Side-chain replacements in a minibinder against a putative zinc-finger protein

The target is a putative zinc-finger domain-containing protein from Betaproteobacteria, or possibly one domain of it.

Target sequence: MGKCKHITRLLSDALDRSLTTGEWVAIRLHLPTCSGCRNYRKQIRLLRVAAHSVSGIAAPGTVNSDD

Starting binder sequence: SSNKIAKMAKELAKAILEYLKKGDVEGAAKKIKEAMKKAEKSGEPEELLEKFEEATEELVEAAKDDEELKEGLDNLIDIILNN

Here is the predicted structure of the unmutated complex.
Amino acid sequence: MGKCKHITRLLSDALDRSLTTGEWVAIRLHLPTCSGCRNYRKQIRLLRVAAHSVSGIAAPGTVNSDD
Amino acid sequence: SSNKIAKMAKELAKAILEYLKKGDVEGAAKKIKEAMKKAEKSGEPEELLEKFEEATEELVEAAKDDEELKEGLDNLIDIILNN
């Protein structure tokens, strides 16, 4: 349970700072064990896309949907 | 270079799963640290992380129904974050 709070905090922090390599590895290792954190990452990704739309720039990720 | 990182990421994810199934959390941690050092020396640690995310789908599926694997991953994360 405590790891979920830590990992979701790291996912939120990534919006505002660069995470270290170890922090990213920890996120990747935790996500297989926690659907709540996977869902949170999806929500964060959607929020990032919405923020780009407000700033007038479409998210580049739509180009990669073909691949 | 990019193909080399992708192969490394797939081998790393497979090795982690194999070590954790054996209960060898420290072996898995050692493999991760070795891969991080190699990626940093090549100047592409971010590419390793991206390819690692793609390669961990098997680990996700294995962990869904395996409580020992989940516990092993938890212990592995502690090692990575604390050391």

All structures and outcomes below are model-based predictions, untested by experiment.

Provided p.Val60Glu/p.Ile77Phe/p.Ile80Leu is present, the binder's hold on the target is predicted to loosen. In the starting design, which remains the current lead, Val60 of helix 3 rests on target Pro32. On helix 4, Ile77 meets target Lys3, Leu29 and His30, and Ile80 meets Gly22 and Val25. The mutant cannot be placed reliably on the target. A charge beside proline or poorly fitting hydrophobic shapes could be responsible.

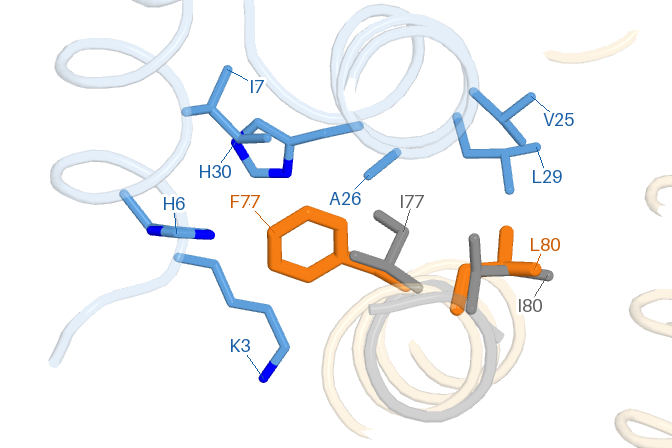
The replacements p.Ile77Phe/p.Ile80Leu near target Lys3, Val25, Leu29 and His30, with old side chains gray, new ones orange and target residues blue. In every panel, a dashed line is a polar contact in that particular model; the text goes by what most predictions agree on, which may be fewer bonds.

The binder is altered by p.Glu40Gln/p.Val60Ile. Its modelled grip stays about as it was. Position 40, on helix 2, only grazes target Thr21 with either side chain. The longer Ile60 reaches target Thr33 as well as Pro32, but binder Phe52 leaves target Arg28 and binder Glu53 loses its salt bridge to Arg45. Gains and losses may cancel, and the lead is unchanged.

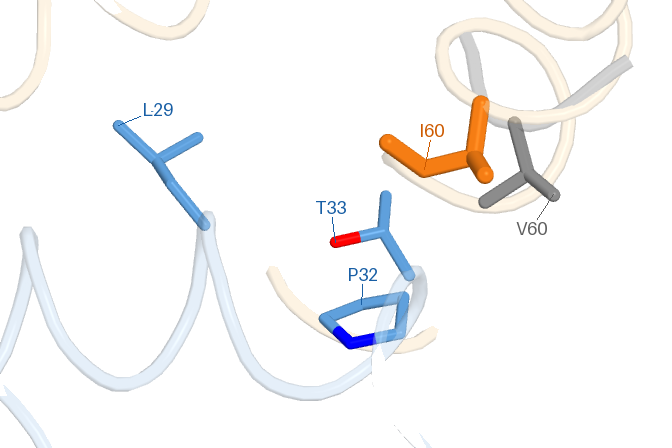
p.Val60Ile near target Leu29, Pro32 and Thr33, with the old binder laid onto the new pose.

In the model, p.Ile16Trp/p.Glu53Ser/p.Leu81Met appears inconsequential for binding, although the mutant's pose is uncertain. Ile16 of helix 1 brushes target Leu29, and Leu81 of helix 4 lies on Ala26. Glu53 of helix 3 forms salt bridges with target Arg28, Arg41 and Arg45, which serine cannot do. These contacts do not explain the even result, and the mutant is set aside.

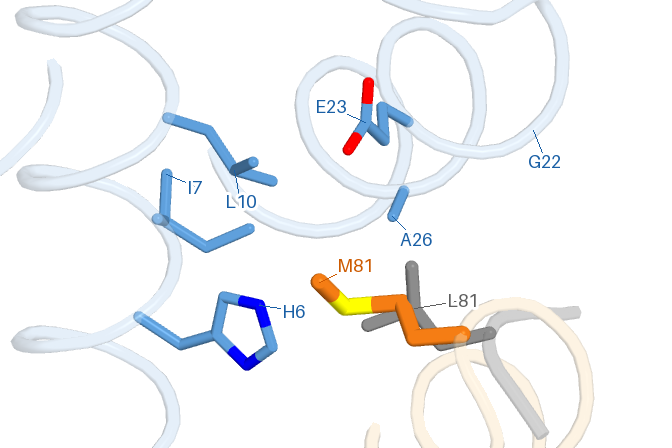
p.Leu81Met near target His6, Glu23 and Ala26.

With p.Leu49Ile/p.Ala63Glu/p.Leu73Ile, predicted binding goes down. In the lead, helix 3 sets Leu49 against target Thr21, Trp24 and Val25, and Ala63 against Pro32, while Leu73 of helix 4 touches Thr33. No dependable pose emerges for the mutant, which is dropped. Isoleucine branches closer to the backbone than leucine and may fit less well, and glutamate puts a charge at a nonpolar contact.

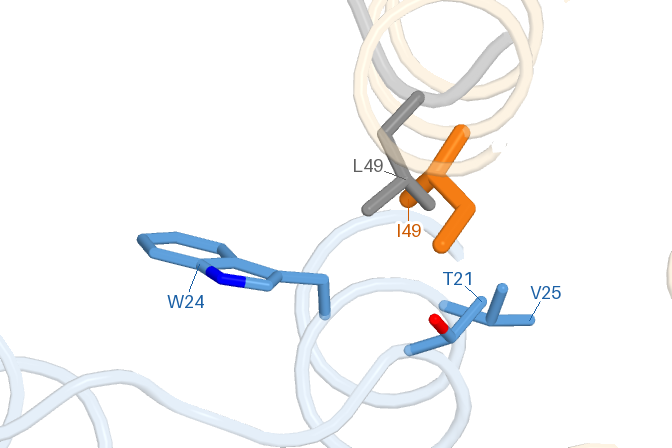
p.Leu49Ile near target Thr21, Trp24 and Val25, with the mutant laid onto the earlier pose.

The mutant p.Val60Ala/p.Leu73Tyr is predicted to bind far more tightly and becomes the current lead. Where Leu73 met only target Thr33, Tyr73 also covers Leu29 and hydrogen-bonds to its backbone. Ala60 keeps target Pro32 and adds Thr33. Binder Leu49 gains target Arg28 and Glu53 gains Leu31 and Pro32, although the Phe52 contact with Arg28 and the Glu53 bridge to Arg45 disappear. The small alanine may make room for the anchoring tyrosine, but their contributions cannot be separated.

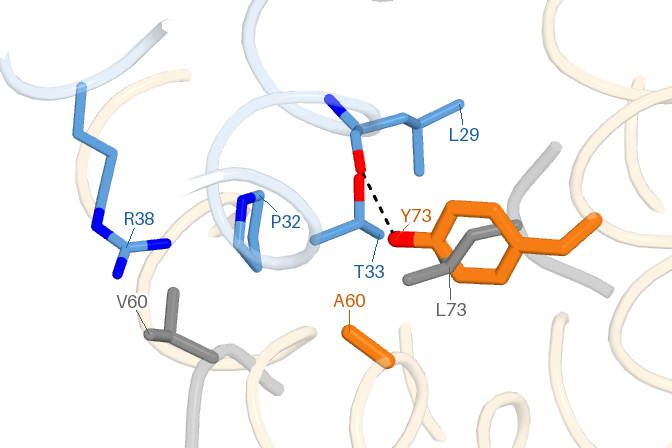
p.Val60Ala/p.Leu73Tyr near target Leu29, Pro32 and Thr33.

Per the model, p.Leu49Val/p.Glu50Leu probably impairs recognition of the target severely. Binder Leu49 now sits against target Trp24, Val25 and Arg28, while its neighbor Glu50 skims Arg28. Valine may be too short for that patch, and leucine at 50 removes a negative charge near the arginine. The mutant has no trustworthy pose and is discarded.

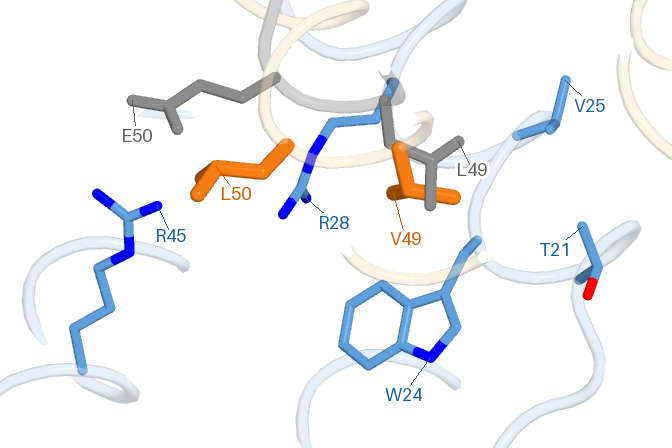
p.Leu49Val/p.Glu50Leu near target Trp24, Val25 and Arg28.

Provided p.Glu50Ala/p.Glu53Arg/p.Leu81Tyr is present, the binder's hold is expected to loosen greatly. The lead's Glu53 pairs with target Arg28 and Arg41, so arginine here would face like charges, with no Glu50 to soften the repulsion. Tyrosine at 81 may also crowd target His6 and Ala26, where leucine fits. With the pose unresolved these remain inferences, and the lead stands.

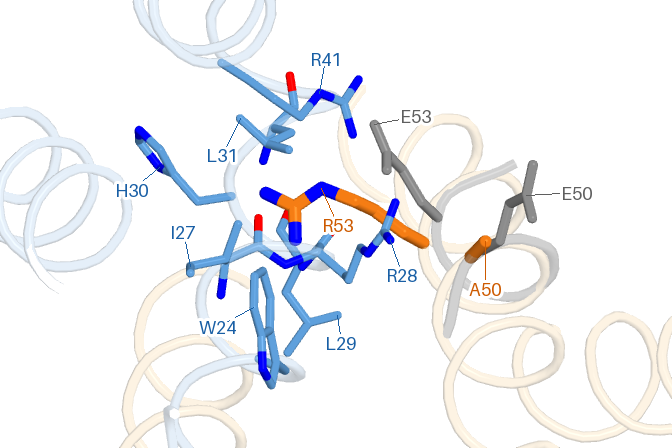
p.Glu50Ala/p.Glu53Arg near target Arg28 and Arg41, with the mutant laid onto the earlier pose.

The binder is altered by p.Glu53Asp alone. Its predicted grip is thereby much loosened, and no reliable pose remains. Aspartate keeps the charge but is one methylene shorter. Glutamate's length probably lets it reach target Arg28 and Arg41 while lying along Leu31 and Pro32. In this lead, charge alone is not enough, and Glu53 is retained.

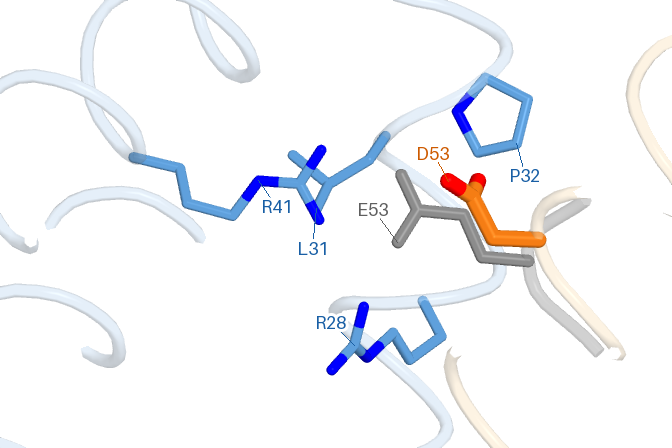
p.Glu53Asp near target Arg28, Leu31, Pro32 and Arg41, with the mutant laid onto the earlier pose.

The mutant p.Leu49Phe/p.Leu76Met/p.Ile80Asp appears highly detrimental to predicted binding and is not kept. On helix 4 of the lead, Leu76 contacts target Leu29, and Ile80 covers Gly22 and Val25. Aspartate would press a charge onto that nonpolar surface, while phenylalanine at 49 may be too bulky beside target Trp24. The mutant's placement is too uncertain to tell which replacement matters.

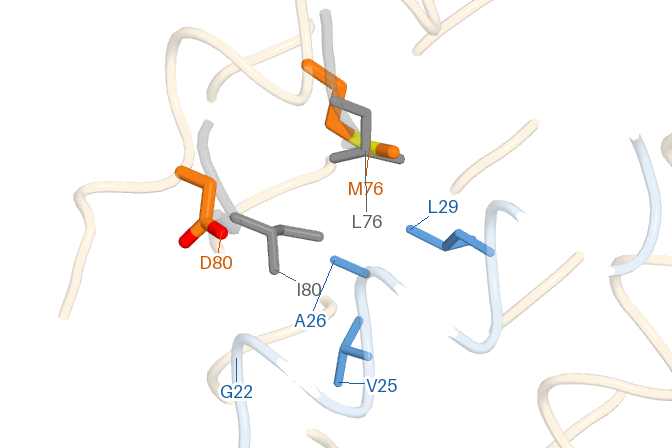
p.Leu76Met/p.Ile80Asp near target Gly22, Val25 and Leu29, with the mutant laid onto the earlier pose.

With p.Ile32Leu, computed binding goes down. This helix 2 position touches target Val25 both before and after, so the contacts offer no explanation. Isoleucine's branching may simply fit better here, and it stays.

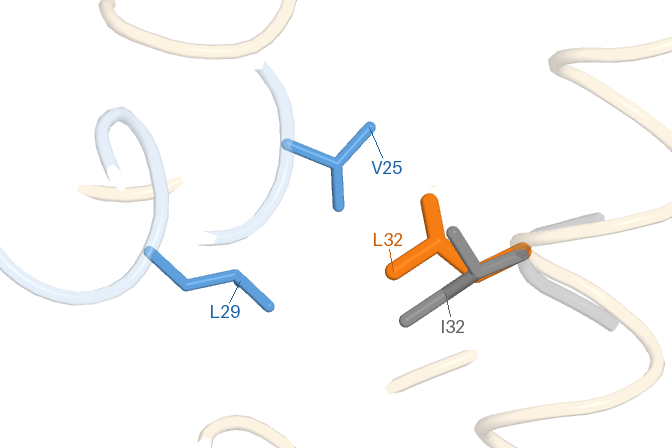
p.Ile32Leu near target Val25 and Leu29.

The mutant p.Leu49Val/p.Asp74Ser is predicted to bind far more loosely than the current lead and is rejected without a credible pose. Asp74, on helix 4, lies against target Lys3 and shares a backbone hydrogen bond with it, and serine removes the complementary charge. Valine at 49 has now featured in two large losses, suggesting that leucine's reach matters, though neither mutant isolates it.

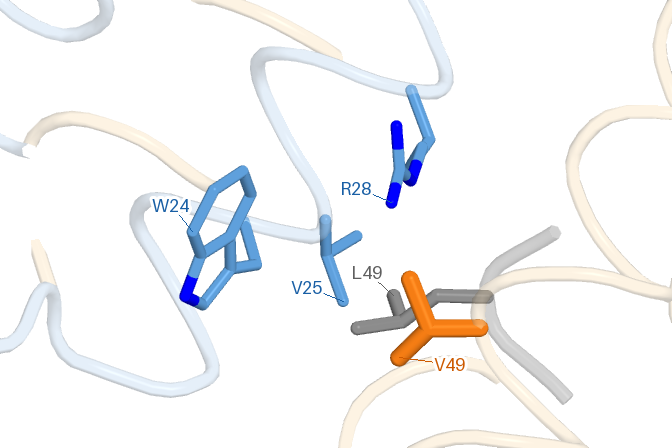
p.Leu49Val near target Trp24, Val25 and Arg28.

Per the model, p.Thr56Met probably enhances recognition of the target. Thr56, on helix 3, makes only glancing contact with target Arg28, Leu29 and Pro32, whereas Met56 settles against Leu29. The longer, flexible, nonpolar side chain presumably fills space that threonine left open. This mutant becomes the current lead.

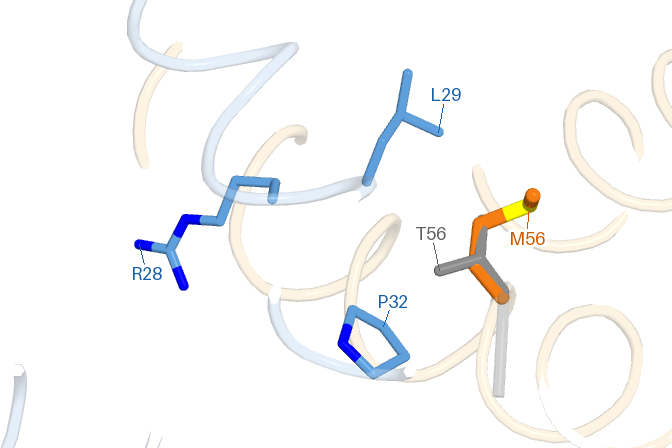
p.Thr56Met near target Arg28, Leu29 and Pro32.

Provided p.Ile16Val/p.Leu48Met/p.Glu50Asp is present, the modelled hold loosens greatly. Binder positions 16 and 48 make no lasting target contact before or after. Asp50 turns a fleeting contact with target Arg28 into a salt bridge, binder Glu46 also pairs with Arg28, and Glu57 gains Pro32. These added contacts do not account for the loss, which might arise within the binder's own helices. The lead is kept.

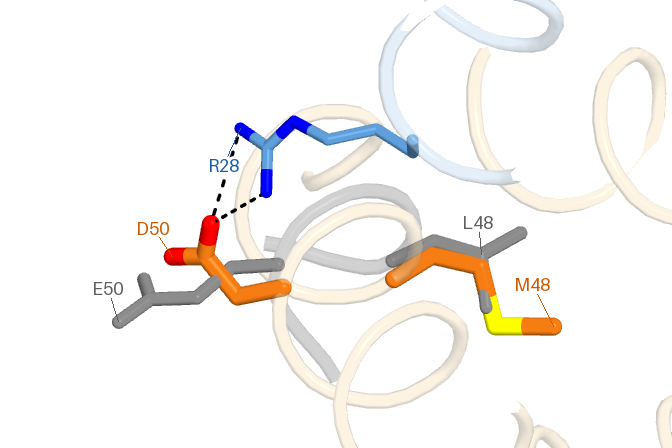
p.Leu48Met/p.Glu50Asp with target Arg28.

The binder is altered by p.Leu49Asp/p.Tyr73Leu/p.Leu81Thr. Its grip is thereby predicted to loosen sharply. Aspartate brings charge to target Trp24 and Val25, leucine at 73 cannot supply tyrosine's hydrogen bond to Leu29, and threonine offers less surface to His6 and Ala26. Any of these could contribute. No convincing pose is found, and none is carried forward.

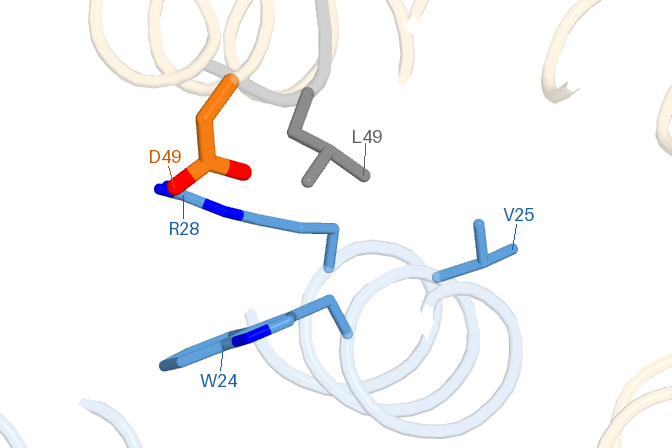
p.Leu49Asp near target Trp24, Val25 and Arg28, with the mutant laid onto the earlier pose.

In the model, p.Glu50Asp/p.Glu57Met appears strongly detrimental to binding. Asp50 again bridges to target Arg28, and Met57 of helix 3 lies against Pro32 and Arg38, where Glu57 only brushed Pro32. Binder Leu49 gains a backbone hydrogen bond to Arg28 but loses Trp24, Glu53 loses Pro32, and Met56 moves from Leu29 to Pro32. The new salt bridge may come at the expense of helix 3 packing. The lead is unchanged.

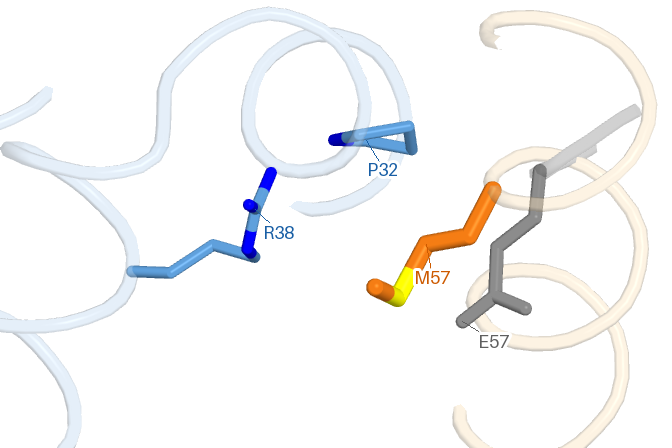
p.Glu57Met near target Pro32 and Arg38.

With p.Glu57Met/p.Ala63Ile/p.Lys64Leu, predicted binding goes up, and this mutant becomes the current lead. Met57 again meets target Pro32 and Arg38. Further along helix 3, Leu64 reaches Thr33, which lysine did not hold, while position 63 stays clear of the target. Binder Met56 shifts from Leu29 to Pro32, and Leu81 gains Glu23. Broader nonpolar cover around Pro32 and Thr33 plausibly helps. That Met57 is accepted here casts suspicion on Asp50 in the preceding mutant.

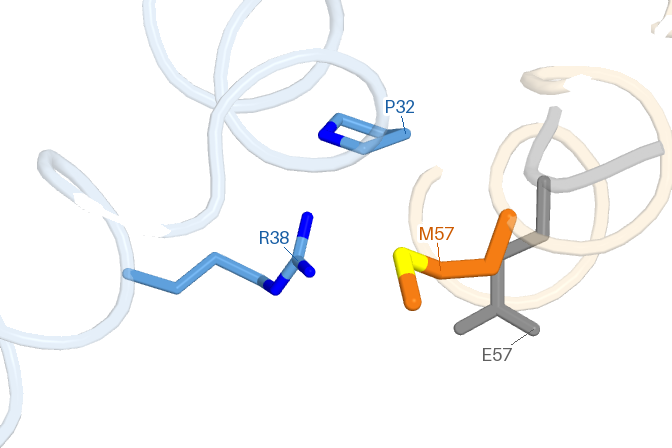
p.Glu57Met near target Pro32 and Arg38.

The mutant p.Leu64Ile is expected to bind on par with the current lead. Both side chains rest on target Thr33, so this contact seems indifferent to branching. Leu64 is retained.

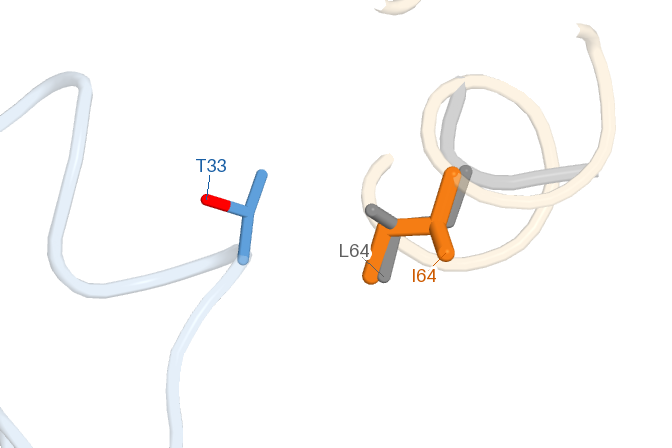
p.Leu64Ile beside target Thr33.

Per the model, p.Ser42Lys probably leaves recognition of the target intact. Neither side chain at this helix 2 position keeps contact with the target, so the added charge has no evident partner there. Binder Leu81 loses target Glu23 at no apparent cost, and the lead stands.

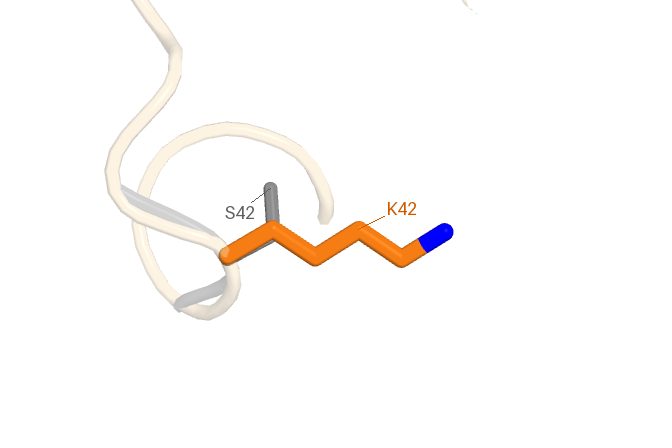
p.Ser42Lys, with no target residue near enough to draw.

The best design overall carries p.Thr56Met/p.Glu57Met/p.Val60Ala/p.Ala63Ile/p.Lys64Leu/p.Leu73Tyr. It is predicted to bind far better than the starting design, through a confidently modelled interface.

Final binder sequence: SSNKIAKMAKELAKAILEYLKKGDVEGAAKKIKEAMKKAEKSGEPEELLEKFEEAMMELAEAILDDEELKEGYDNLIDIILNN

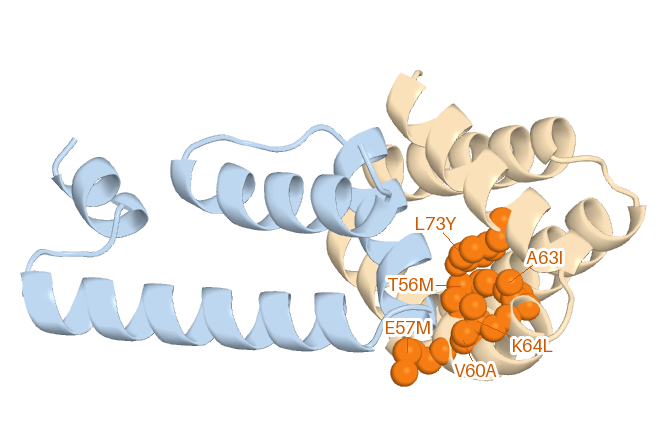
The final complex, with the target pale blue, the binder pale orange and side chains that differ from the start as orange spheres.

The predictions favor close nonpolar cover of the target's helical surface from Thr21 to Thr33. Binder Ile32, Met36, Leu49 and Ile80 gather around target Val25, Phe52, Leu76 and Ile77 surround Leu29, and Leu81 covers Ala26. Target Pro32 and Thr33 suit methionines at binder positions 56 and 57, a small alanine at 60, and leucine or isoleucine at 64. Tyrosine at 73, introduced together with Ala60, supplies both packing and a hydrogen bond to the target's Leu29 backbone. Acidic residues belong opposite the flanking basic ones, with a full-length glutamate at 53 for target Arg28 and Arg41, and Asp74 and Asp78 near Lys3.

The predictions disfavor aspartate at 53 and leucine at 32, each tried alone. Evidence from combined replacements also argues against changing Leu49, reversing the charge at 53, shortening Glu50 to aspartate, or placing acids on the nonpolar surface. On this target, an added salt bridge does not by itself improve predicted binding, and even conservative replacements must preserve reach and shape.